Light-chain and heavy-chain substitutions against a DUF1653 domain-containing protein

The target is a DUF1653 domain-containing protein from Candidatus Woesebacteria.

Target sequence: MDHSTKKLDQQIAQAIQKVDIGGVYYHYKNSEKFYVVESVGFLEATEEVCVVYRALYDKGIVWVRTLENFIEKIGDTSRFVKVS

Starting antibody, heavy-chain then light-chain, each numbered sequentially: VH: QVQLLESGGKLVKPGGSLRLSCAASGFTLNDYNMIWIRQAPGKGLEWISYIVAGTDFKIYADSLMGRFTISRDNAKNSLYLQMNSLRTEDTAVYYCARVTFIDSEDTAETYVSKHWGQGTLVTVSS VL: DIVMTQSPLSLPVTPGEPASISCRSSQSLLNPDGSNRLEWYLQKPGQSPQLLIYLASNRFSGVPDRFSGSGSGTDFTLKISRVEAEDAGVYYCMQRLRYPQTFGGGTKVEIK

Both the structures and the binding outcomes below were computed, not measured, so read every effect as a prediction.

1. The first round made one substitution in the third light-chain loop, tyrosine 99 to tryptophan. Tyr99 packed against target residues Tyr26, Ser31 and Phe34, and its side chain hydrogen-bonded to Glu32 and to the backbone of Ser31. Modeling suggested that, with tryptophan there, the binder gained affinity for the target, so the substitution was kept. Trp99 now packed on Tyr26, Glu32, Phe34 and Val83, and its own backbone hydrogen-bonded to Tyr26. Some contacts disappeared elsewhere, including a hydrogen bond from light-chain Arg98 to Thr77. The likely reason for the gain is tryptophan's larger aromatic surface against a mostly nonpolar patch.

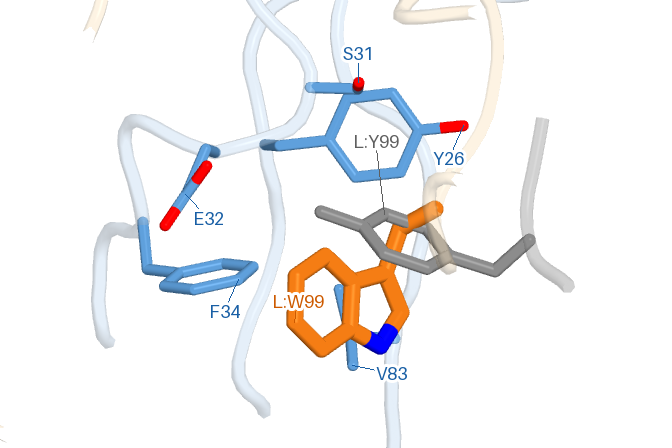
Close-up of light-chain tyrosine 99 to tryptophan, with the old side chain in gray, the new one in orange and target residues Tyr26, Ser31, Glu32, Phe34 and Val83 in blue. In every panel, a dashed line is a polar contact in that particular model; the text counts only contacts that most of the models share.

2. Four substitutions came together: heavy-chain tyrosine 50 to valine, valine 99 to alanine and tyrosine 111 to phenylalanine, plus light-chain arginine 96 to histidine. Tyr50 hydrogen-bonded to Glu32 of the target and packed on Glu32 and Phe34. Val99 and Tyr111 made only slight contact, with Glu32 and Asn30 respectively. Arg96 formed a salt bridge with Glu32, and its backbone hydrogen-bonded to Ser31. The predicted interface was likely far worse than that of the working design, which stayed as it was. The model gave no reliable placement for the new side chains, so there are no new contacts to compare. Weaker pairing with the negative charge of Glu32 may have contributed, since histidine is usually less charged than arginine, but the four effects can't be separated.

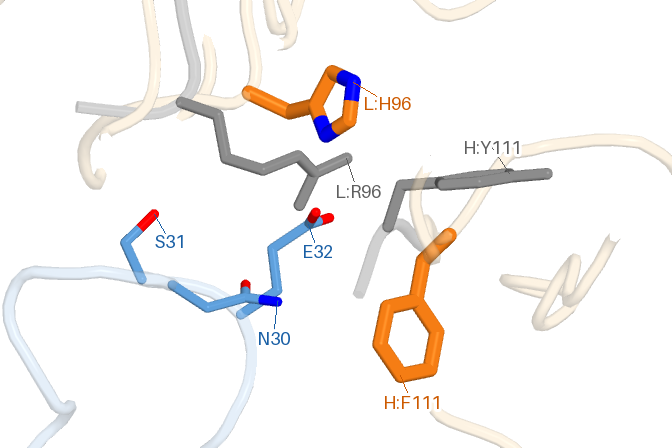
Close-up of light-chain arginine 96 to histidine and heavy-chain tyrosine 111 to phenylalanine, with target residues Asn30, Ser31 and Glu32.

3. This round paired two neighbors in the first light-chain loop: proline 32 to serine and aspartate 33 to tyrosine. Pro32 packed on target residues Tyr28, Ile74 and Thr77, while Asp33 lightly touched Tyr28 and Lys29. Once both were made, the interaction with the target was predicted to be severely undermined, and neither was carried forward. Again the variant had no dependable modeled pose. Serine offers less nonpolar surface than proline, which may have hurt, though the pair leaves the blame shared.

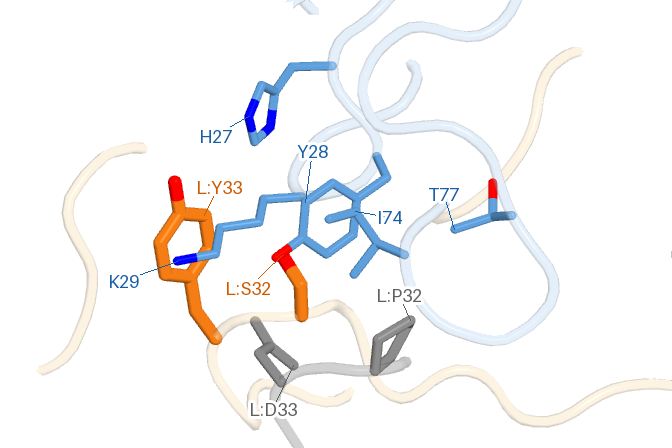
Close-up of light-chain proline 32 to serine and aspartate 33 to tyrosine, laid onto the earlier design's pose, with target residues His27, Tyr28, Lys29, Ile74 and Thr77.

4. The next set was heavy-chain tyrosine 50 to tryptophan and tyrosine 111 to phenylalanine, with light-chain asparagine 31 to lysine and tryptophan 99 to leucine. Tyr50 still hydrogen-bonded to Glu32 and packed on Glu32 and Phe34; Tyr111 grazed Asn30; Asn31 packed on Tyr28; and Trp99 covered Tyr26, Glu32, Phe34 and Val83. The binding outlook for the set was likely strongly negative, so the working design was unchanged. The new residues couldn't be placed with confidence. Leucine has no aromatic ring and less surface than tryptophan, a plausible part of the loss, but nothing here isolates it.

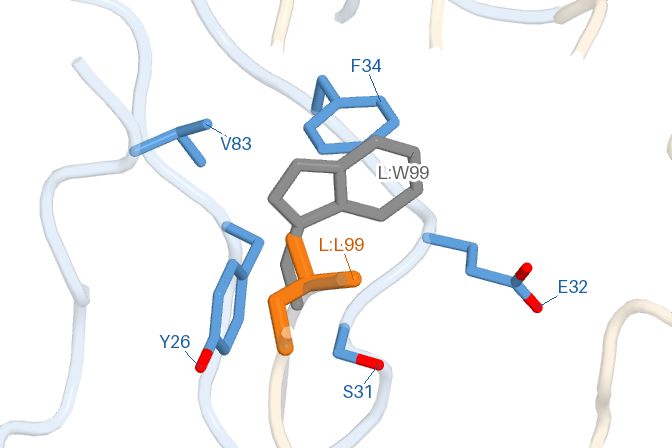
Close-up of light-chain tryptophan 99 to leucine, with target residues Tyr26, Ser31, Glu32, Phe34 and Val83.

5. Two light-chain substitutions followed: aspartate 33 to serine in the first loop and leucine 97 to arginine in the third. Asp33 made slight contact with Tyr28 and Lys29, and Leu97 with Tyr26 and Ser31. Modeling suggested that the pair gained affinity for the target, and both joined the working design. Ser33 kept the same light contacts, while Arg97 formed a salt bridge with Asp76 of the target. Light-chain Asn31 also gained a hydrogen bond to the backbone of Lys29, and Gln101 one to Glu32. The opposite charges of Arg97 and Asp76 probably helped, though this round alone can't divide the credit.

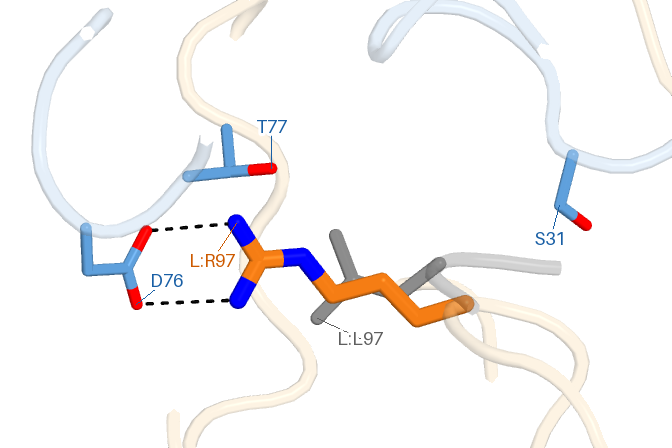
Close-up of light-chain leucine 97 to arginine, with target residues Ser31, Asp76 and Thr77.

6. Here light-chain serine 33 went to aspartate, restoring the original residue while Arg97 stayed. Ser33 only lightly touched Tyr28 and Lys29. The predicted interface was likely worse than that of the working design, so serine stayed. Asp33 did pack on Lys29, but light-chain Asn31 lost its hydrogen bond to that residue's backbone. That lost bond may have outweighed the added contact.

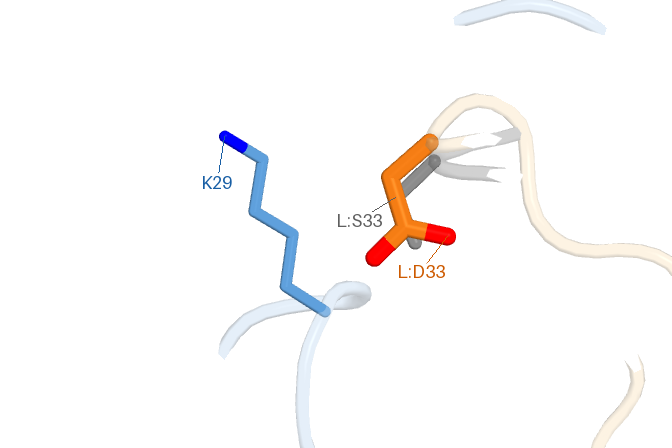
Close-up of light-chain serine 33 to aspartate, with target residue Lys29.

7. Heavy-chain tyrosine 50 to phenylalanine was combined with light-chain tryptophan 99 to aspartate. Tyr50 hydrogen-bonded to Glu32 and packed on Glu32 and Phe34. Trp99 packed on Tyr26, Phe34 and Val83, and its side chain hydrogen-bonded to the backbone of Ser31. With both in place, the interaction with the target was predicted to be badly undermined, and the pair was dropped. No trustworthy pose emerged. A small, negatively charged aspartate is a poor substitute for tryptophan beside nonpolar side chains, which probably mattered, but the change at Tyr50 may have too.

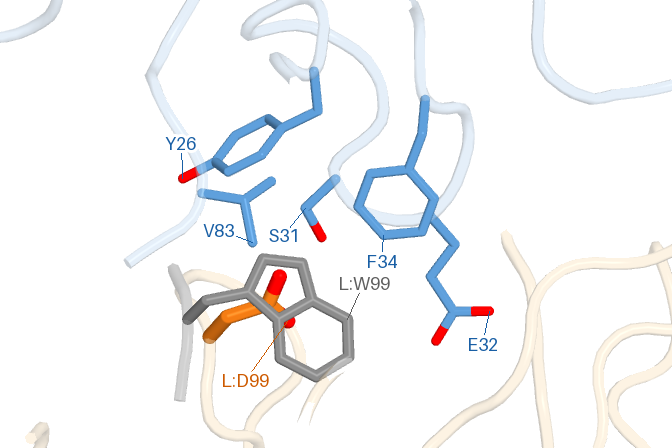
Close-up of light-chain tryptophan 99 to aspartate, with target residues Tyr26, Ser31, Glu32, Phe34 and Val83.

8. A lone substitution in the third heavy-chain loop came next, valine 99 to leucine. Val99 had only a light touch on Glu32. The binding outlook was likely strongly negative, and valine was retained. Leu99 touched Glu32 just as lightly, but heavy-chain Phe57 lost its packing on Phe34 and Val83, and light-chain Asn31 lost its hydrogen bond to the backbone of Lys29. Leucine's extra bulk may have disturbed the surrounding fit, since its own contact doesn't explain the drop.

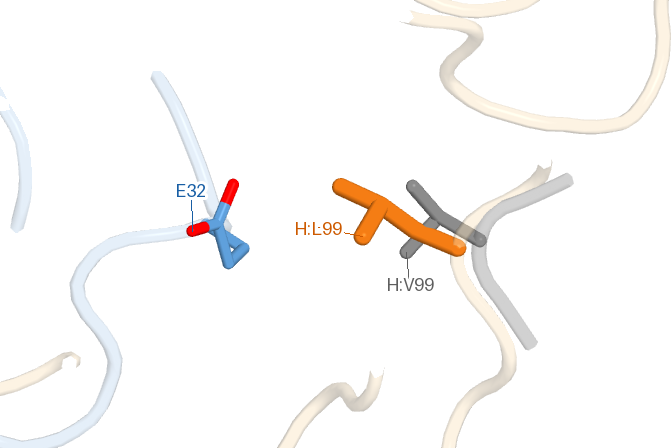
Close-up of heavy-chain valine 99 to leucine, with target residue Glu32.

9. This round changed light-chain asparagine 31 to tryptophan. The Asn31 side chain hydrogen-bonded to the backbones of Tyr28 and Lys29 on the target. Modeling suggested that the binder lost a great deal of affinity, so asparagine stayed. The tryptophan had no confident placement. It is much larger and lacks asparagine's amide group, so it probably couldn't replace those hydrogen bonds.

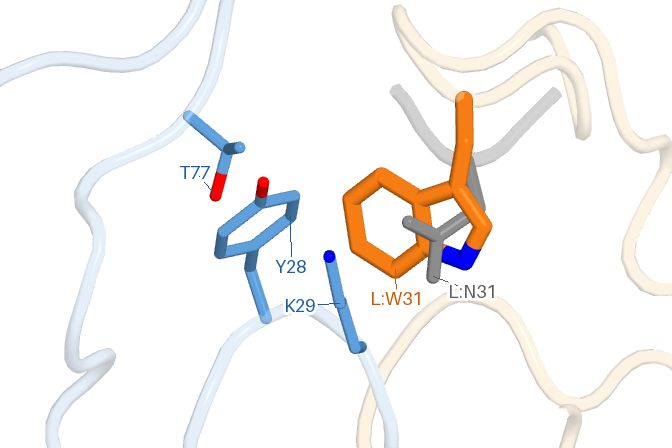
Close-up of light-chain asparagine 31 to tryptophan, with target residues Tyr28, Lys29 and Thr77.

10. Four substitutions were grouped: heavy-chain alanine 53 to isoleucine, phenylalanine 57 to histidine and isoleucine 59 to leucine, plus light-chain proline 32 to isoleucine. Ala53 just reached Leu56 of the target. Phe57 packed on Val24, Phe34, Leu56 and Val83; Ile59 on Phe34 and Val83; and Pro32 on Tyr28, Ile74 and Thr77. The predicted interface was likely far worse than that of the working design, and none of the four was kept. The model didn't settle on a usable pose. Histidine is more polar than phenylalanine and may suit that nonpolar patch poorly, but the set doesn't prove it.

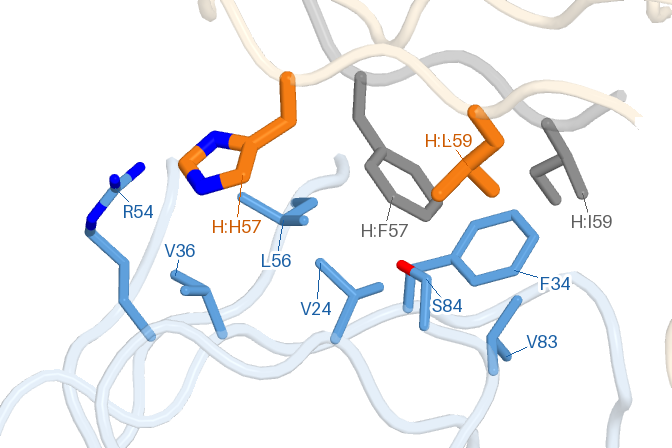
Close-up of heavy-chain phenylalanine 57 to histidine and isoleucine 59 to leucine, with target residues Val24, Phe34, Val36, Arg54, Leu56, Val83 and Ser84.

11. Heavy-chain isoleucine 59 to leucine was then tried alone on the same working design. Ile59, in the second heavy-chain loop region, packed on Phe34 and Val83. Once it was made, the interaction with the target was predicted to be strengthened, and leucine was carried forward. Leu59 packed on the same two residues, and heavy-chain Phe101 gained contact with Lys33. Leucine keeps the nonpolar character this spot seems to favor, but the unchanged local contacts don't fully explain the gain. The result also makes this substitution an unlikely sole cause of the previous round's loss.

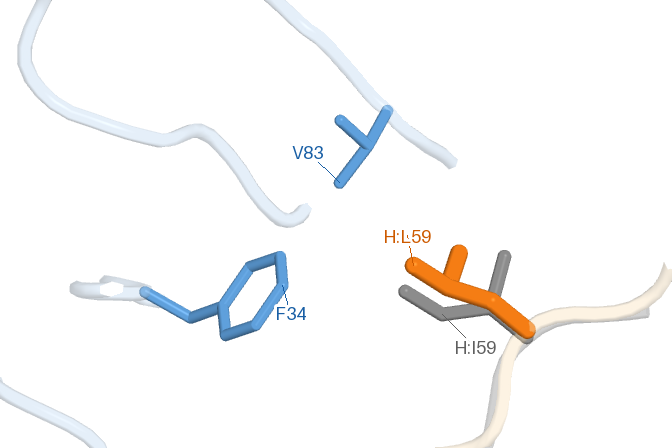
Close-up of heavy-chain isoleucine 59 to leucine, with target residues Phe34 and Val83.

12. Heavy-chain valine 99 to leucine was retested, now with Leu59 present. Val99 still only brushed Glu32. The binding outlook was again likely strongly negative, and valine stayed. Leu99 made the same faint contact. Light-chain Arg96 gained packing on Glu32, but heavy-chain Phe57 lost its packing on Val83, and light-chain Asn31 and Trp99 lost hydrogen bonds to the backbones of Lys29 and Ser31. As before, the larger side chain may have upset its surroundings.

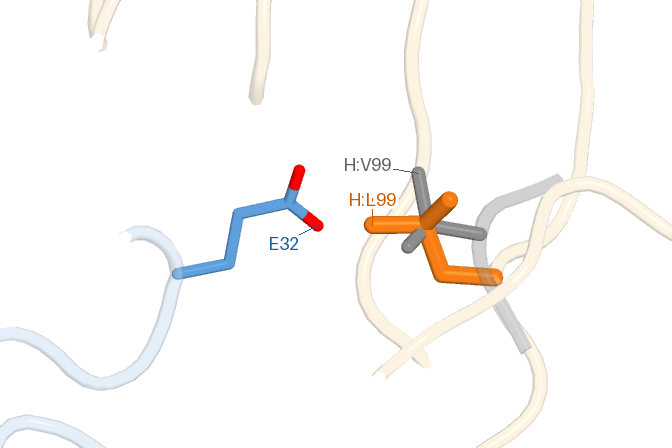
Close-up of heavy-chain valine 99 to leucine, tested with leucine at heavy-chain 59, with target residue Glu32.

13. Two light-chain arginines changed together: arginine 37 to glutamine and arginine 98 to phenylalanine. The Arg37 side chain hydrogen-bonded to the backbone of Lys29, and that of Arg98 to the backbone of Asp76. Modeling suggested that the binder lost affinity for the target, so both arginines stayed. Gln37 had no lasting contact with the target, Phe98 only skimmed Tyr26, and Asn31 lost its hydrogen bond to the backbone of Tyr28. The loss of polar contacts probably explains the result, though not which substitution mattered more.

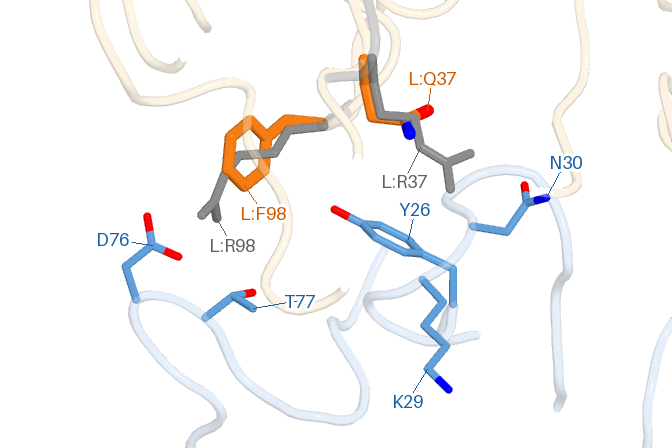
Close-up of light-chain arginine 98 to phenylalanine and arginine 37 to glutamine, with target residues Tyr26, Lys29, Asn30, Asp76 and Thr77.

14. This set joined heavy-chain phenylalanine 101 to leucine, threonine 107 to serine and serine 113 to asparagine with light-chain glutamine 101 to arginine. Heavy-chain Phe101 packed on Lys33, Thr107 and Ser113 had no steady target contact, and light-chain Gln101 hydrogen-bonded to Glu32. The predicted interface was likely better than that of the working design, and all four were adopted. Light-chain Arg101 formed a salt bridge with Glu32 and a hydrogen bond to Ser31, while the three new heavy-chain residues had no steady contact. Some packing by heavy-chain Tyr50, Phe57 and Tyr111 was lost. The new charge pairing is the likeliest contributor, but the set doesn't isolate it.

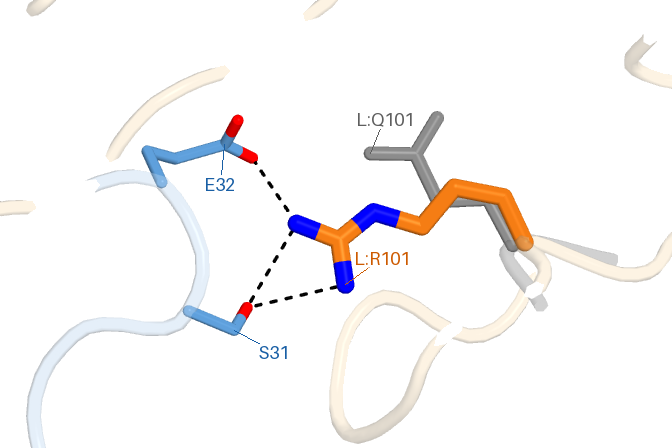
Close-up of light-chain glutamine 101 to arginine, with target residues Ser31 and Glu32.

15. Light-chain arginine 98 to tyrosine was tested alone. Arg98 hydrogen-bonded to Thr77 of the target. Once it was made, the interaction was predicted to be preserved about as in the working design, so arginine was left in place. Tyr98 only lightly touched Tyr26. The hydrogen bond to Thr77 therefore seems to add little, or tyrosine makes up for it in a way the contacts don't show.

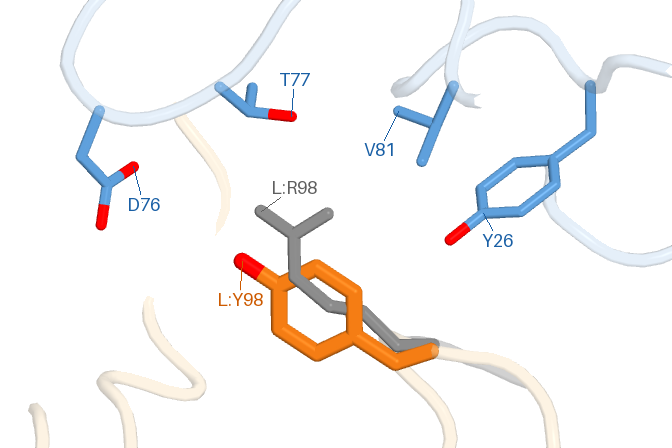
Close-up of light-chain arginine 98 to tyrosine, with target residues Tyr26, Asp76, Thr77 and Val81.

The best design overall was the one from round 14, predicted to bind far better than the starting antibody.

Final antibody, heavy-chain then light-chain: VH: QVQLLESGGKLVKPGGSLRLSCAASGFTLNDYNMIWIRQAPGKGLEWISYIVAGTDFKLYADSLMGRFTISRDNAKNSLYLQMNSLRTEDTAVYYCARVTLIDSEDSAETYVNKHWGQGTLVTVSS VL: DIVMTQSPLSLPVTPGEPASISCRSSQSLLNPSGSNRLEWYLQKPGQSPQLLIYLASNRFSGVPDRFSGSGSGTDFTLKISRVEAEDAGVYYCMQRRRWPRTFGGGTKVEIK

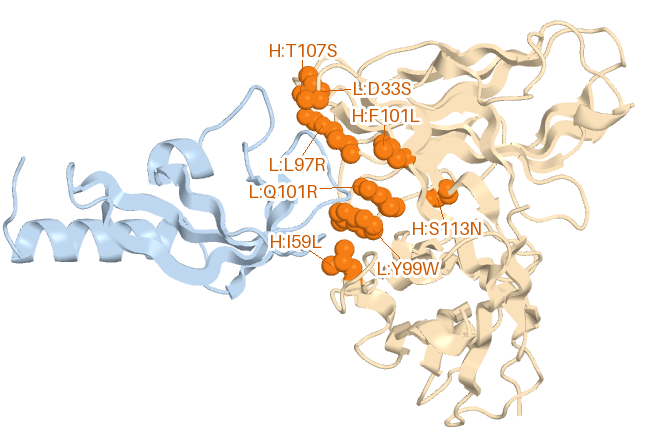
The whole final complex, with the target in pale blue, the binder in pale orange and the side chains that differ from the start as orange spheres.

What this target wants, as far as the predictions go, is a nonpolar core surrounded by well-placed polar and charged contacts. At light-chain 99 they favor a large aromatic: tryptophan beat tyrosine, while leucine and aspartate appeared only in sets that failed. Heavy-chain 57 and 59 cover Phe34 and nearby nonpolar residues. Leucine is favored at 59, and keeping phenylalanine at 57 looks prudent, though histidine was never tested there alone.

Around that core, the target's acidic residues appear to welcome arginine. In the final model, light-chain Arg96 and Arg101 pair with Glu32, and Arg97 pairs with Asp76. Heavy-chain Glu109 does the reverse with Lys33, though it was never varied. Keep light-chain Asn31, whose side chain reaches the target's backbone; tryptophan there was predicted to be very damaging. Serine is favored over aspartate at light-chain 33, and light-chain 98 tolerates arginine or tyrosine.

Avoid leucine at heavy-chain 99, which was predicted to be very harmful twice, even though valine barely meets the target there. Be cautious at heavy-chain Tyr50 and light-chain Pro32: every replacement tried fell in a losing set, but none was tested alone.